User: The target is BMERB domain containing 1, and the binder is a nanobody, with both chains numbered sequentially.

Target: MPEEIELEMAKIQRLREVLVRRESELRFMMDDIQLCKDIMNLKKELQNLVAIPEKEKTTTQKKREDELIQKIHKLVQKRDFLVDDAEVERLREQEEDKEMAEFLRIKLKPLDKVTQPPASKVYLSLY

Starting nanobody: DVQLVESGGGLVQPGGSLRLSCAASESLFWIDIMAWYRQGPGEQRELVAVITALGRTRYADSVKGRFTISRDNAKNMVYLLMSNLRPEDTAVYYCNRRFFGPWGQGTQVTVSS

Predicted complex (target, then binder):
């Protein structure tokens, strides 16, 4: 009875850990999506300006093209730093999950390797 | 929208090398964050390597020092150079943009004697 409660509490704590990771991941993805939208909006405007033949571009259009290139570059740099930090954490989490899975395999493997006695031997010991 | 085609897999002996390629069809590819993933038999897909738009790279611990991700933005290509291959590297390898699905068909890498 206390051992069953202890096991269920461990399962609940594991679930809490998974949910905390998911919340953190979703919060980061929402922030990254907004940054991507800003970059993509500037990208669309730049593509429209680049499509204009150079002979037909006004001075204002050429200046705006240069501004867009600089703005996009700065936003991409900002995103690189934000994403790099998140990727370090996600690779860490992936490694921790693999270590946990290997730990459980090793702990269960000795139990599996302690072979069941032959059925007849088990049967005799019970009766 | 964006199509990603993986290639370069095959059968190699342990200790061998392979270079995987990923071709993208989208212009302005250089702003994408690209990654290689793999999925072994009966396993979940795992992240192997990431390369950011500006060329920063990160690797799973299991492949550090043996695999190198790189990109050629002029050709819209991402590469994974795999060296000192081990049987446990046997998997289907996928290229994808980070935080984007769906997945392509991947390329099979088999490391066996």
């Amino acid at each position: 009875m206390p051992e069953e409660i202890e096991l269920e509490m461990a399962k609940i704590q594991r679930l809490r850990e998974v949910l905390v990771r998911r919340e953190s991941e979703l919060r980061f993805m929402m922030d990254d999506i907004q940054l991507c939208k800003d970059i993509m909006n500037l990208k669309k405007e730049l593509q429209n300006l680049v499509a204009i033949p150079e002979k037909e571009k006004t001075t204002t259009q050429k200046k705006r093209e240069d501004e867009l290139i600089q703005k996009i570059h700065k936003l991409v740099q900002k995103r690189d730093f934000l994403v790099d930090d998140a990727e370090v954490e996600r690779l860490r989490e992936q490694e921790e999950d693999k270590e946990m899975a290997e730990f459980l395999r090793i702990k269960l493997k000795p139990l599996d390797k302690v072979t069941q006695p032959p059925a007849s031997k088990v049967y005799l010991s019970l009766y | 929208d964006v199509q990603l085609v993986e290639s370069g897999g095959g059968l190699v002996q342990p200790g061998g090398s392979l270079r995987l390629s990923c071709a993208a069809s989208e212009s302005l590819f250089w702003i994408d964050i690209m990654a290689w993933y793999r999925q072994g038999p009966g396993e979940q897909r795992e992240l192997v390597a990431v390369i950011t738009a500006l060329g920063r790279t990160r690797y799973a611990d299991s492949v550090k020092g043996r695999f190198t991700i790189s990109r050629d933005n002029a050709k819209n290509m991402v590469y994974l150079l795999m060296s000192n291959l081990r049987p446990e590297d046997t998997a289907v390898y996928y290229c994808n943009r980070r935080f984007f699905g769906p997945w392509g068909q991947g390329t099979q890498v088999t490391v066996s004697s």

Model: Every structure and binding outcome here is a computed prediction, and none comes from a measurement.

User: With the starting nanobody as the template, what do Arg58→Gln in CDR2 and Phe99→Ile in CDR3 do together?

Model: Predicted affinity decreases, so the template stays. Binder Arg58 forms a salt bridge with target Asp84 and rests against Val88, while binder Phe99 lies on target Phe28. The mutant cannot be placed reliably on the target. Losing either the charge pair or the aromatic contact could be responsible.

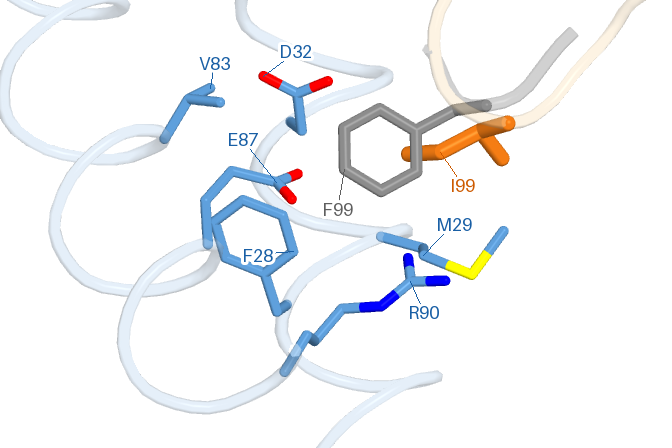
Phe99→Ile is overlaid on the template's pose near target Phe28 and Met29, with the old side chain gray, the new one orange and target residues blue. Dashes in these pictures mark polar contacts in a single prediction; the text goes by what most predictions agree on, which may be fewer bonds.

User: What about Ile33→Val in CDR1?

Model: This mutant is superior by the score and becomes the template. Ile33 touches target Arg79 and Val83, whereas valine, one carbon smaller, keeps only the hydrophobic contact with Val83. It may fit more easily against the helix, though the contacts alone do not explain the gain.

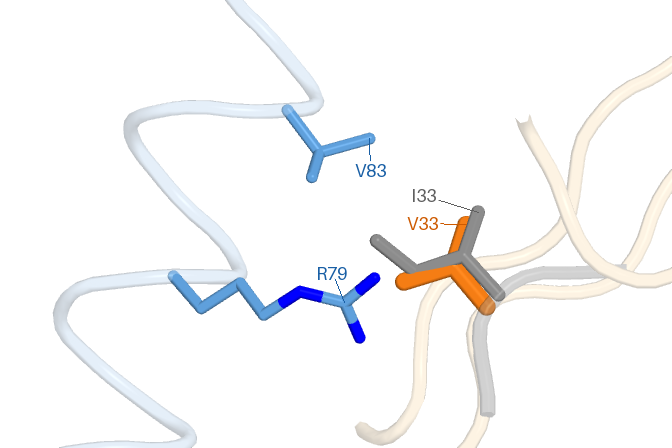
Ile33→Val is shown beside target Arg79 and Val83.

User: How does Ala53→Arg in CDR2 fare?

Model: It is predicted to be strongly deleterious. The backbone of Ala53 hydrogen-bonds to target Asp80, and with arginine the binding mode becomes uncertain. A positive charge might seem to suit a nearby aspartate, but the long side chain probably lacks room where the loop comes so close.

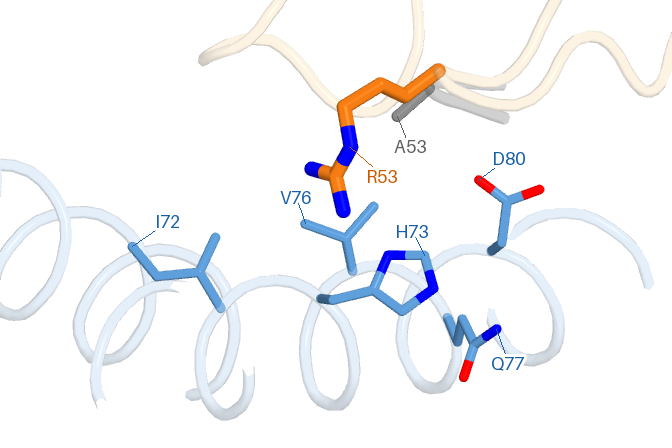
Ala53→Arg is overlaid on the template's pose near target Val76, Gln77 and Asp80.

User: And Phe100→Gly in CDR3?

Model: The mutation is predicted to be roughly neutral, and the template keeps Phe100. Neither residue makes a lasting contact with the target, which probably explains why removing a whole ring matters so little.

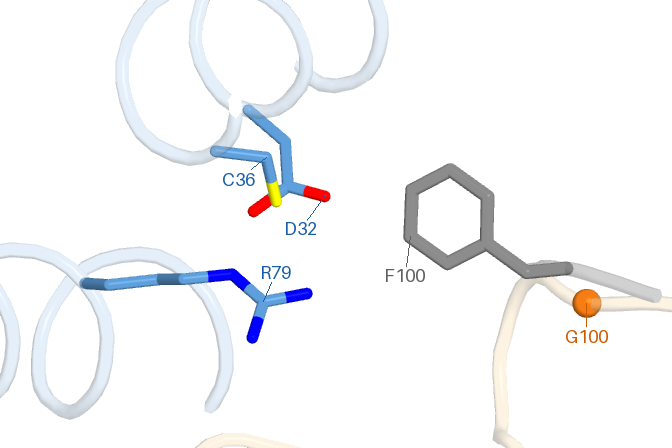
Phe100→Gly appears with target Asp32, Cys36 and Arg79.

User: What does Val50→Ile in CDR2 do?

Model: It is inferior by the score and is dropped. Both side chains lie against target Glu87, so the contacts give no clear reason. The added carbon may crowd a space that valine already fills.

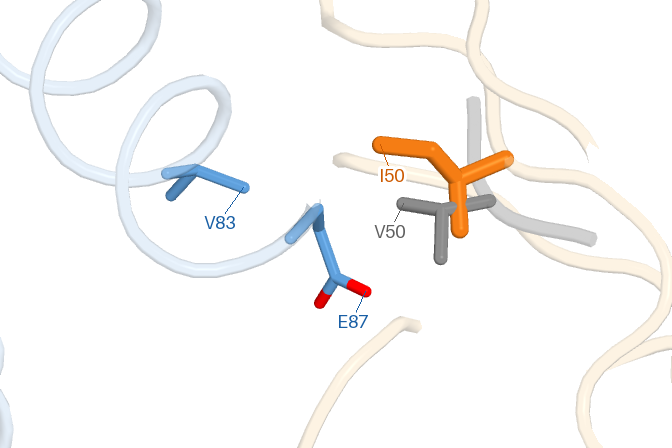
Val50→Ile is shown beside target Val83 and Glu87.

User: Back in CDR1, what happens with Val33→Met?

Model: Predicted affinity decreases sharply. Val33 sits against target Val83, but the methionine mutant has no dependable docking position. With valine ahead of isoleucine and methionine far behind, this site seems to favor a compact hydrophobic side chain.

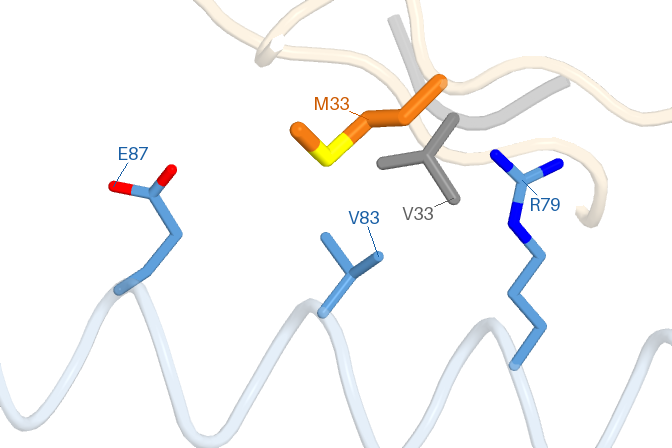
Val33→Met appears with target Arg79, Val83 and Glu87.

User: How about Leu54→Glu in CDR2?

Model: It is predicted to weaken binding greatly. Leu54 lies across target Val76, Gln77 and Asp80, and its backbone hydrogen-bonds to that aspartate. With glutamate, no well-defined complex emerges. A negative charge so near Asp80 plausibly repels the residue that anchors this loop.

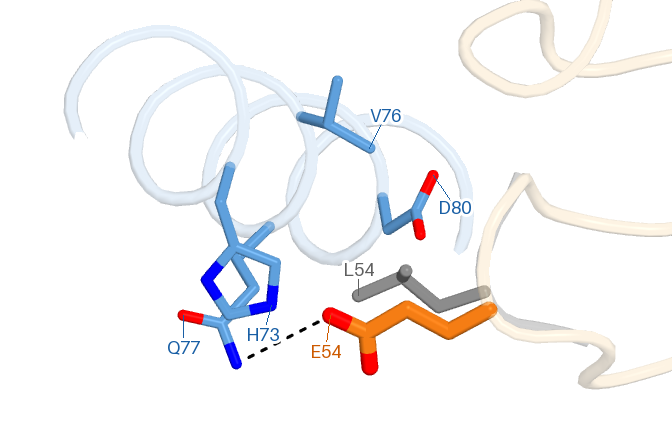
Leu54→Glu is shown near target Val76, Gln77 and Asp80.

User: What if Ile31→Pro and Val33→Ile are combined in CDR1?

Model: The pair is inferior by the score, and neither is kept. Ile31 only grazes target Ile39 and Arg79, while Pro31 makes a backbone hydrogen bond to Arg79. Binder position 33 touches target Val83 either way. Restoring Ile33 undoes an earlier gain and could account for the decline, leaving proline's own effect unknown.

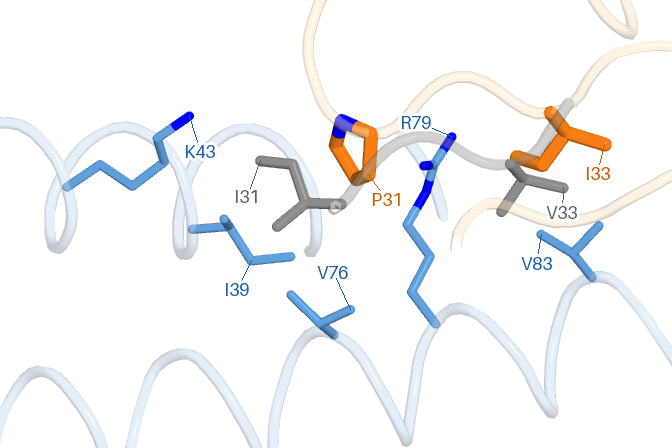
Ile31→Pro and Val33→Ile appear with target Ile39, Arg79 and Val83.

User: And Leu28→Arg in CDR1 with Thr52→Ile in CDR2?

Model: Together they are predicted to be highly deleterious. In the template, Leu28 leans on target Lys43 and Thr52 hydrogen-bonds to target Asp80; the mutant's placement is unresolved. Arginine would bring a positive charge toward the lysine, and isoleucine lacks threonine's hydroxyl. Either could hurt, and this mutant cannot separate them.

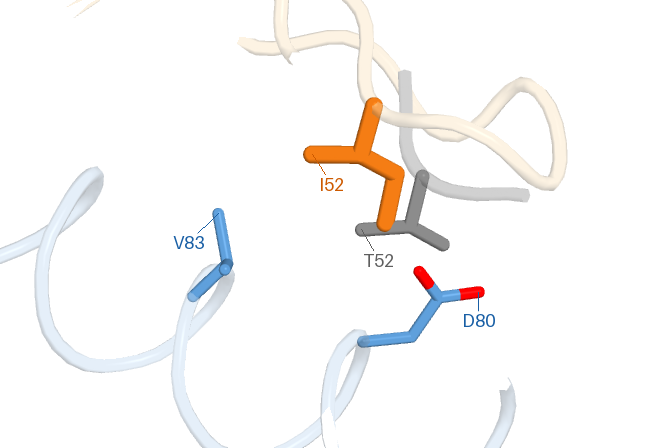
Thr52→Ile is shown beside target Asp80 and Val83.

User: What does Thr52→Glu do alone?

Model: Predicted affinity decreases steeply. Threonine's hydrogen bond to target Asp80 gives way to a complex too uncertain to interpret. Neither charged glutamate nor isoleucine has a side-chain hydrogen-bond donor, and glutamate may also be repelled by target Asp80 and Asp84. Both results are consistent with a need for a small hydroxyl-bearing residue.

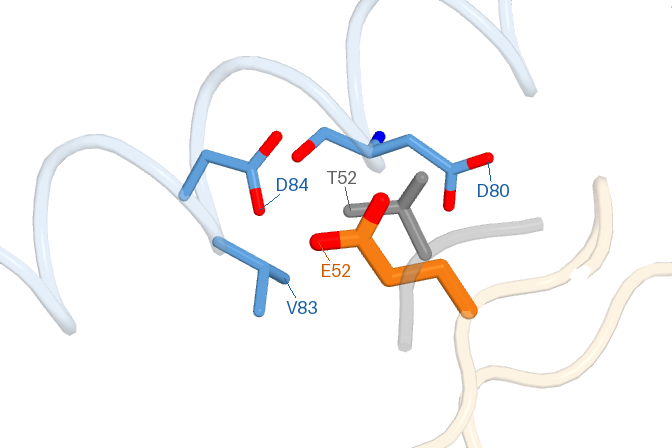
Thr52→Glu appears with target Asp80, Val83 and Asp84.

User: How does Arg98→Thr in CDR3 compare with the template?

Model: By the score, it is far inferior. Arg98 lies along target Glu87 and forms a salt bridge with it, whereas the mutant finds no convincing orientation. Short, uncharged threonine cannot replace that pairing, which suggests the bridge is an important anchor.

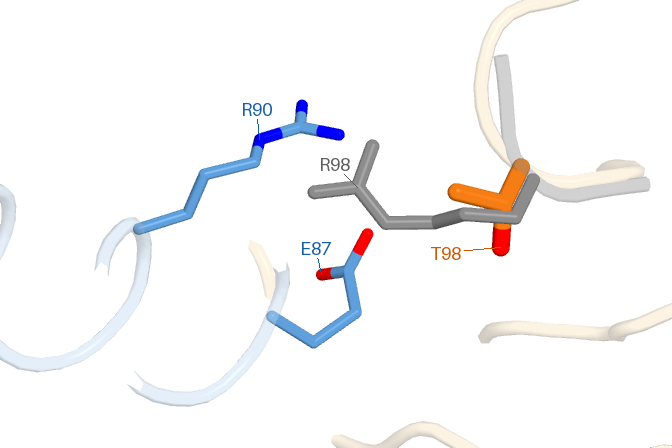
Arg98→Thr is shown near target Glu87 and Arg90.

User: What about Leu28→Asp in CDR1?

Model: Predicted affinity increases greatly, and this mutant becomes the template, carrying Val33 along. Where leucine simply touches target Lys43, aspartate forms a salt bridge with it and also contacts target Met40. Binder Ile31 gains a firmer contact with target Ile39 as well. The complementary charge may help settle CDR1 against this helix.

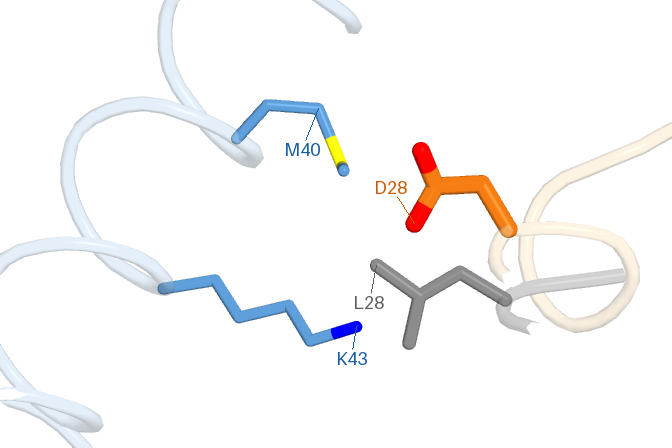
Leu28→Asp is shown near target Met40 and Lys43, with the previous binder overlaid on the new pose.

User: On that template, what does Leu54→Arg do?

Model: It is predicted to weaken binding severely. Leucine's contacts with target Val76, Gln77 and Asp80, including the backbone hydrogen bond, have no trustworthy counterpart in the mutant. Since glutamate also fares badly, charge repulsion cannot explain both. A long, charged side chain of either sign may disturb the loop's close approach.

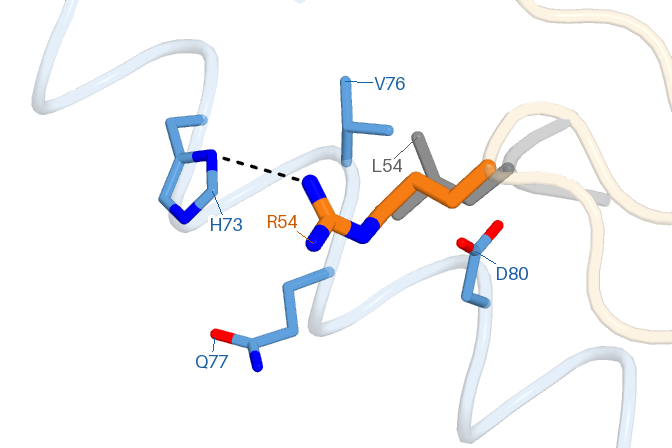
Leu54→Arg appears with target His73, Val76, Gln77 and Asp80.

User: And Trp30→Asp in CDR1?

Model: This mutant is far inferior by the score. Trp30 rests against target Lys43, and Asp30 makes a salt bridge to it instead, but binder Asp28 loses its own bridge to that lysine. Target Met29 also trades its contact with binder Phe99 for one with Phe100. The binder apparently gives up a broad aromatic surface just to relocate a charge pair.

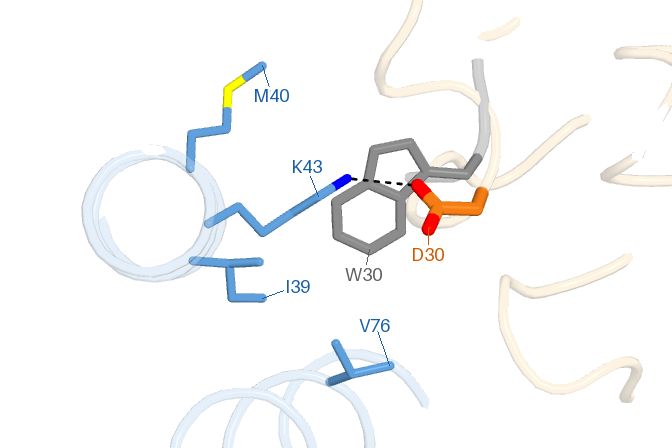
Trp30→Asp is shown near target Ile39, Met40 and Lys43.

User: What happens with Phe99→Leu in CDR3?

Model: Predicted affinity decreases by a wide margin. Phe99 now covers target Glu25, Phe28 and Met29, and the leucine mutant cannot be positioned with confidence. Hydrophobicity alone seems insufficient, and the flat ring probably matters. That fits the earlier mutant containing Ile99, although it also carries a second mutation.

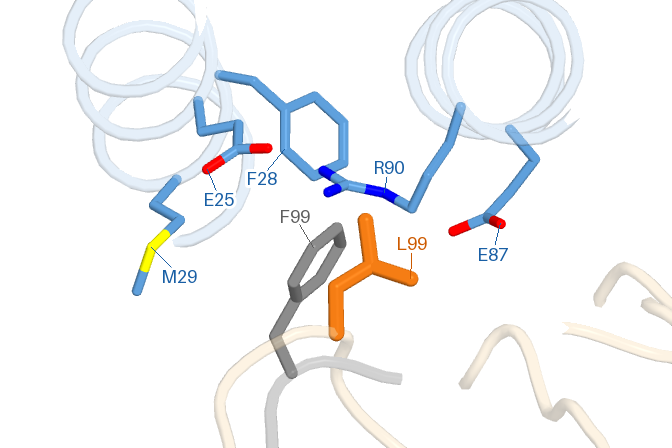
Phe99→Leu appears with target Glu25, Phe28 and Met29.

User: How does Trp30→Gln fare?

Model: It is predicted to be strongly deleterious. Glutamine only brushes target Lys43, where tryptophan makes a solid contact. The nanobody shifts, and its Asp28 loses the salt bridge to that lysine. Both smaller, polar replacements break this bridge, so the large ring may help hold CDR1 in position.

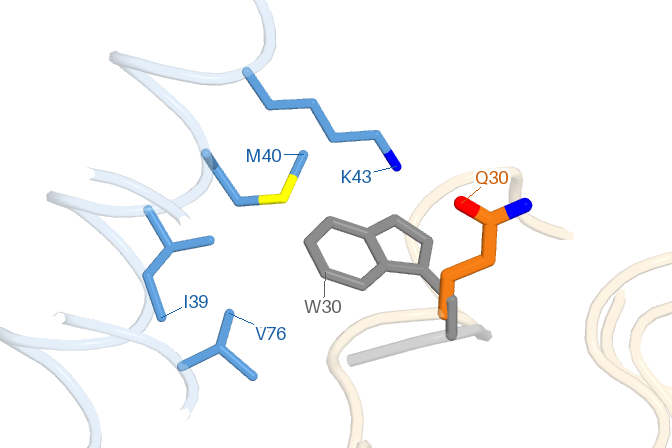
Trp30→Gln is shown near target Ile39, Lys43 and Val76.

User: What about Leu54→Gly?

Model: Predicted affinity is about unchanged, and the template keeps Leu54. Glycine gives up the side-chain contacts with target Val76, Gln77 and Asp80 but preserves the backbone hydrogen bond to Asp80. Binder Ala53 loses its own bond to that aspartate, and binder Arg56 moves its salt bridge to target Asp84 while resting against Asp80. Binder Trp30 also picks up target Ile39. These adjustments may compensate, and the backbone at position 54 seems to matter more than leucine's bulk.

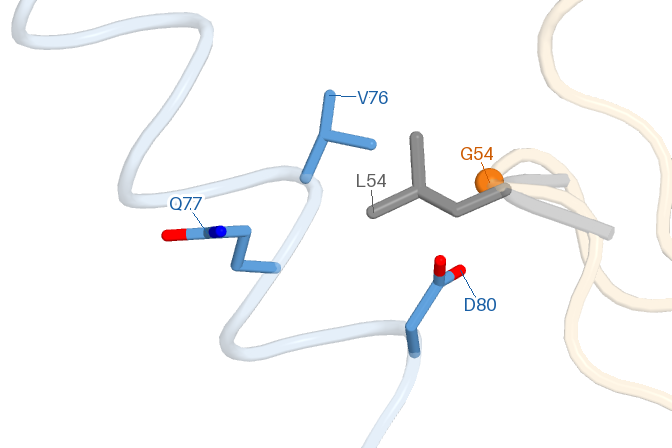
Leu54→Gly appears with target Val76, Gln77 and Asp80.

User: What do Ile31→Leu in CDR1 and Phe99→Tyr in CDR3 do together?

Model: They are predicted to strengthen binding, and both enter the template. Leu31 retains isoleucine's contacts with target Cys36 and Ile39 and its backbone hydrogen bond to Arg79, and now also nestles against Met40 and Arg79. Tyr99 covers target Glu25, Phe28 and Met29, as phenylalanine does. The gain comes even though binder Asp28 loses its salt bridge to target Lys43. Leucine's wider contact is a plausible cause, but neither mutation is tested alone.

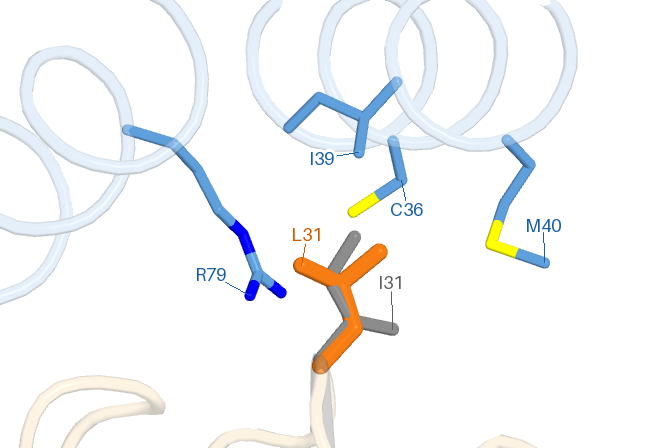
Ile31→Leu is shown with target Cys36, Ile39, Met40 and Arg79.

User: Which design is best overall?

Model: It is this template, carrying Leu28→Asp, Ile31→Leu, Ile33→Val and Phe99→Tyr. It is far superior to the starting nanobody by the score, and its interface is predicted with confidence.

Final nanobody: DVQLVESGGGLVQPGGSLRLSCAASESDFWLDVMAWYRQGPGEQRELVAVITALGRTRYADSVKGRFTISRDNAKNMVYLLMSNLRPEDTAVYYCNRRYFGPWGQGTQVTVSS

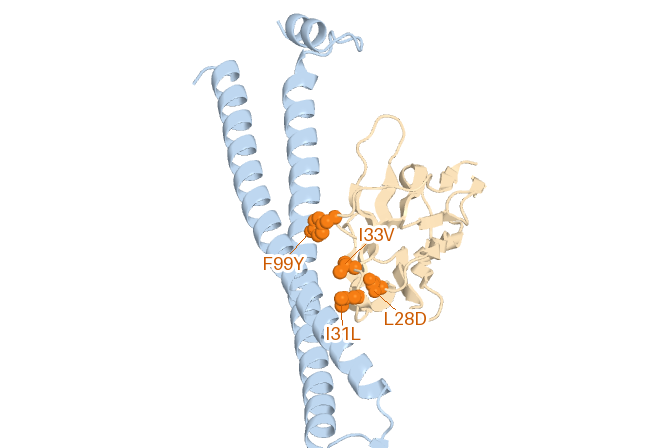
The whole final complex shows the target in pale blue and the binder in pale orange, with side chains that differ from the start as orange spheres.

User: What does this target want from a binder?

Model: The predictions favor hydrogen-bond donors and positive charges along the target's acidic helical face. Target Asp80 is held by binder Thr52, Arg56 and the backbone at positions 53 and 54, while target Asp84 and Glu87 pair with binder Arg58 and Arg98, respectively. The framework extends the interface, with Glu46 meeting target Lys98 and Leu47 meeting target Leu91 and Gln94.

They also favor an aromatic ring at binder position 99, against target Phe28 and Met29, and tryptophan at 30, against target Lys43. Leucine at 31 suits the patch around target Ile39, at least alongside Tyr99, and compact valines do best at 33 and 50. Aspartate is preferred to leucine at 28, although its salt bridge is absent from the final model.

The predictions argue against larger side chains at binder positions 33, 50 and 53, long charged ones at 52 and 54, and removing the charge at 98 or the rings at 30 and 99. Glycine is tolerated at 54 or 100, but brings no predicted gain.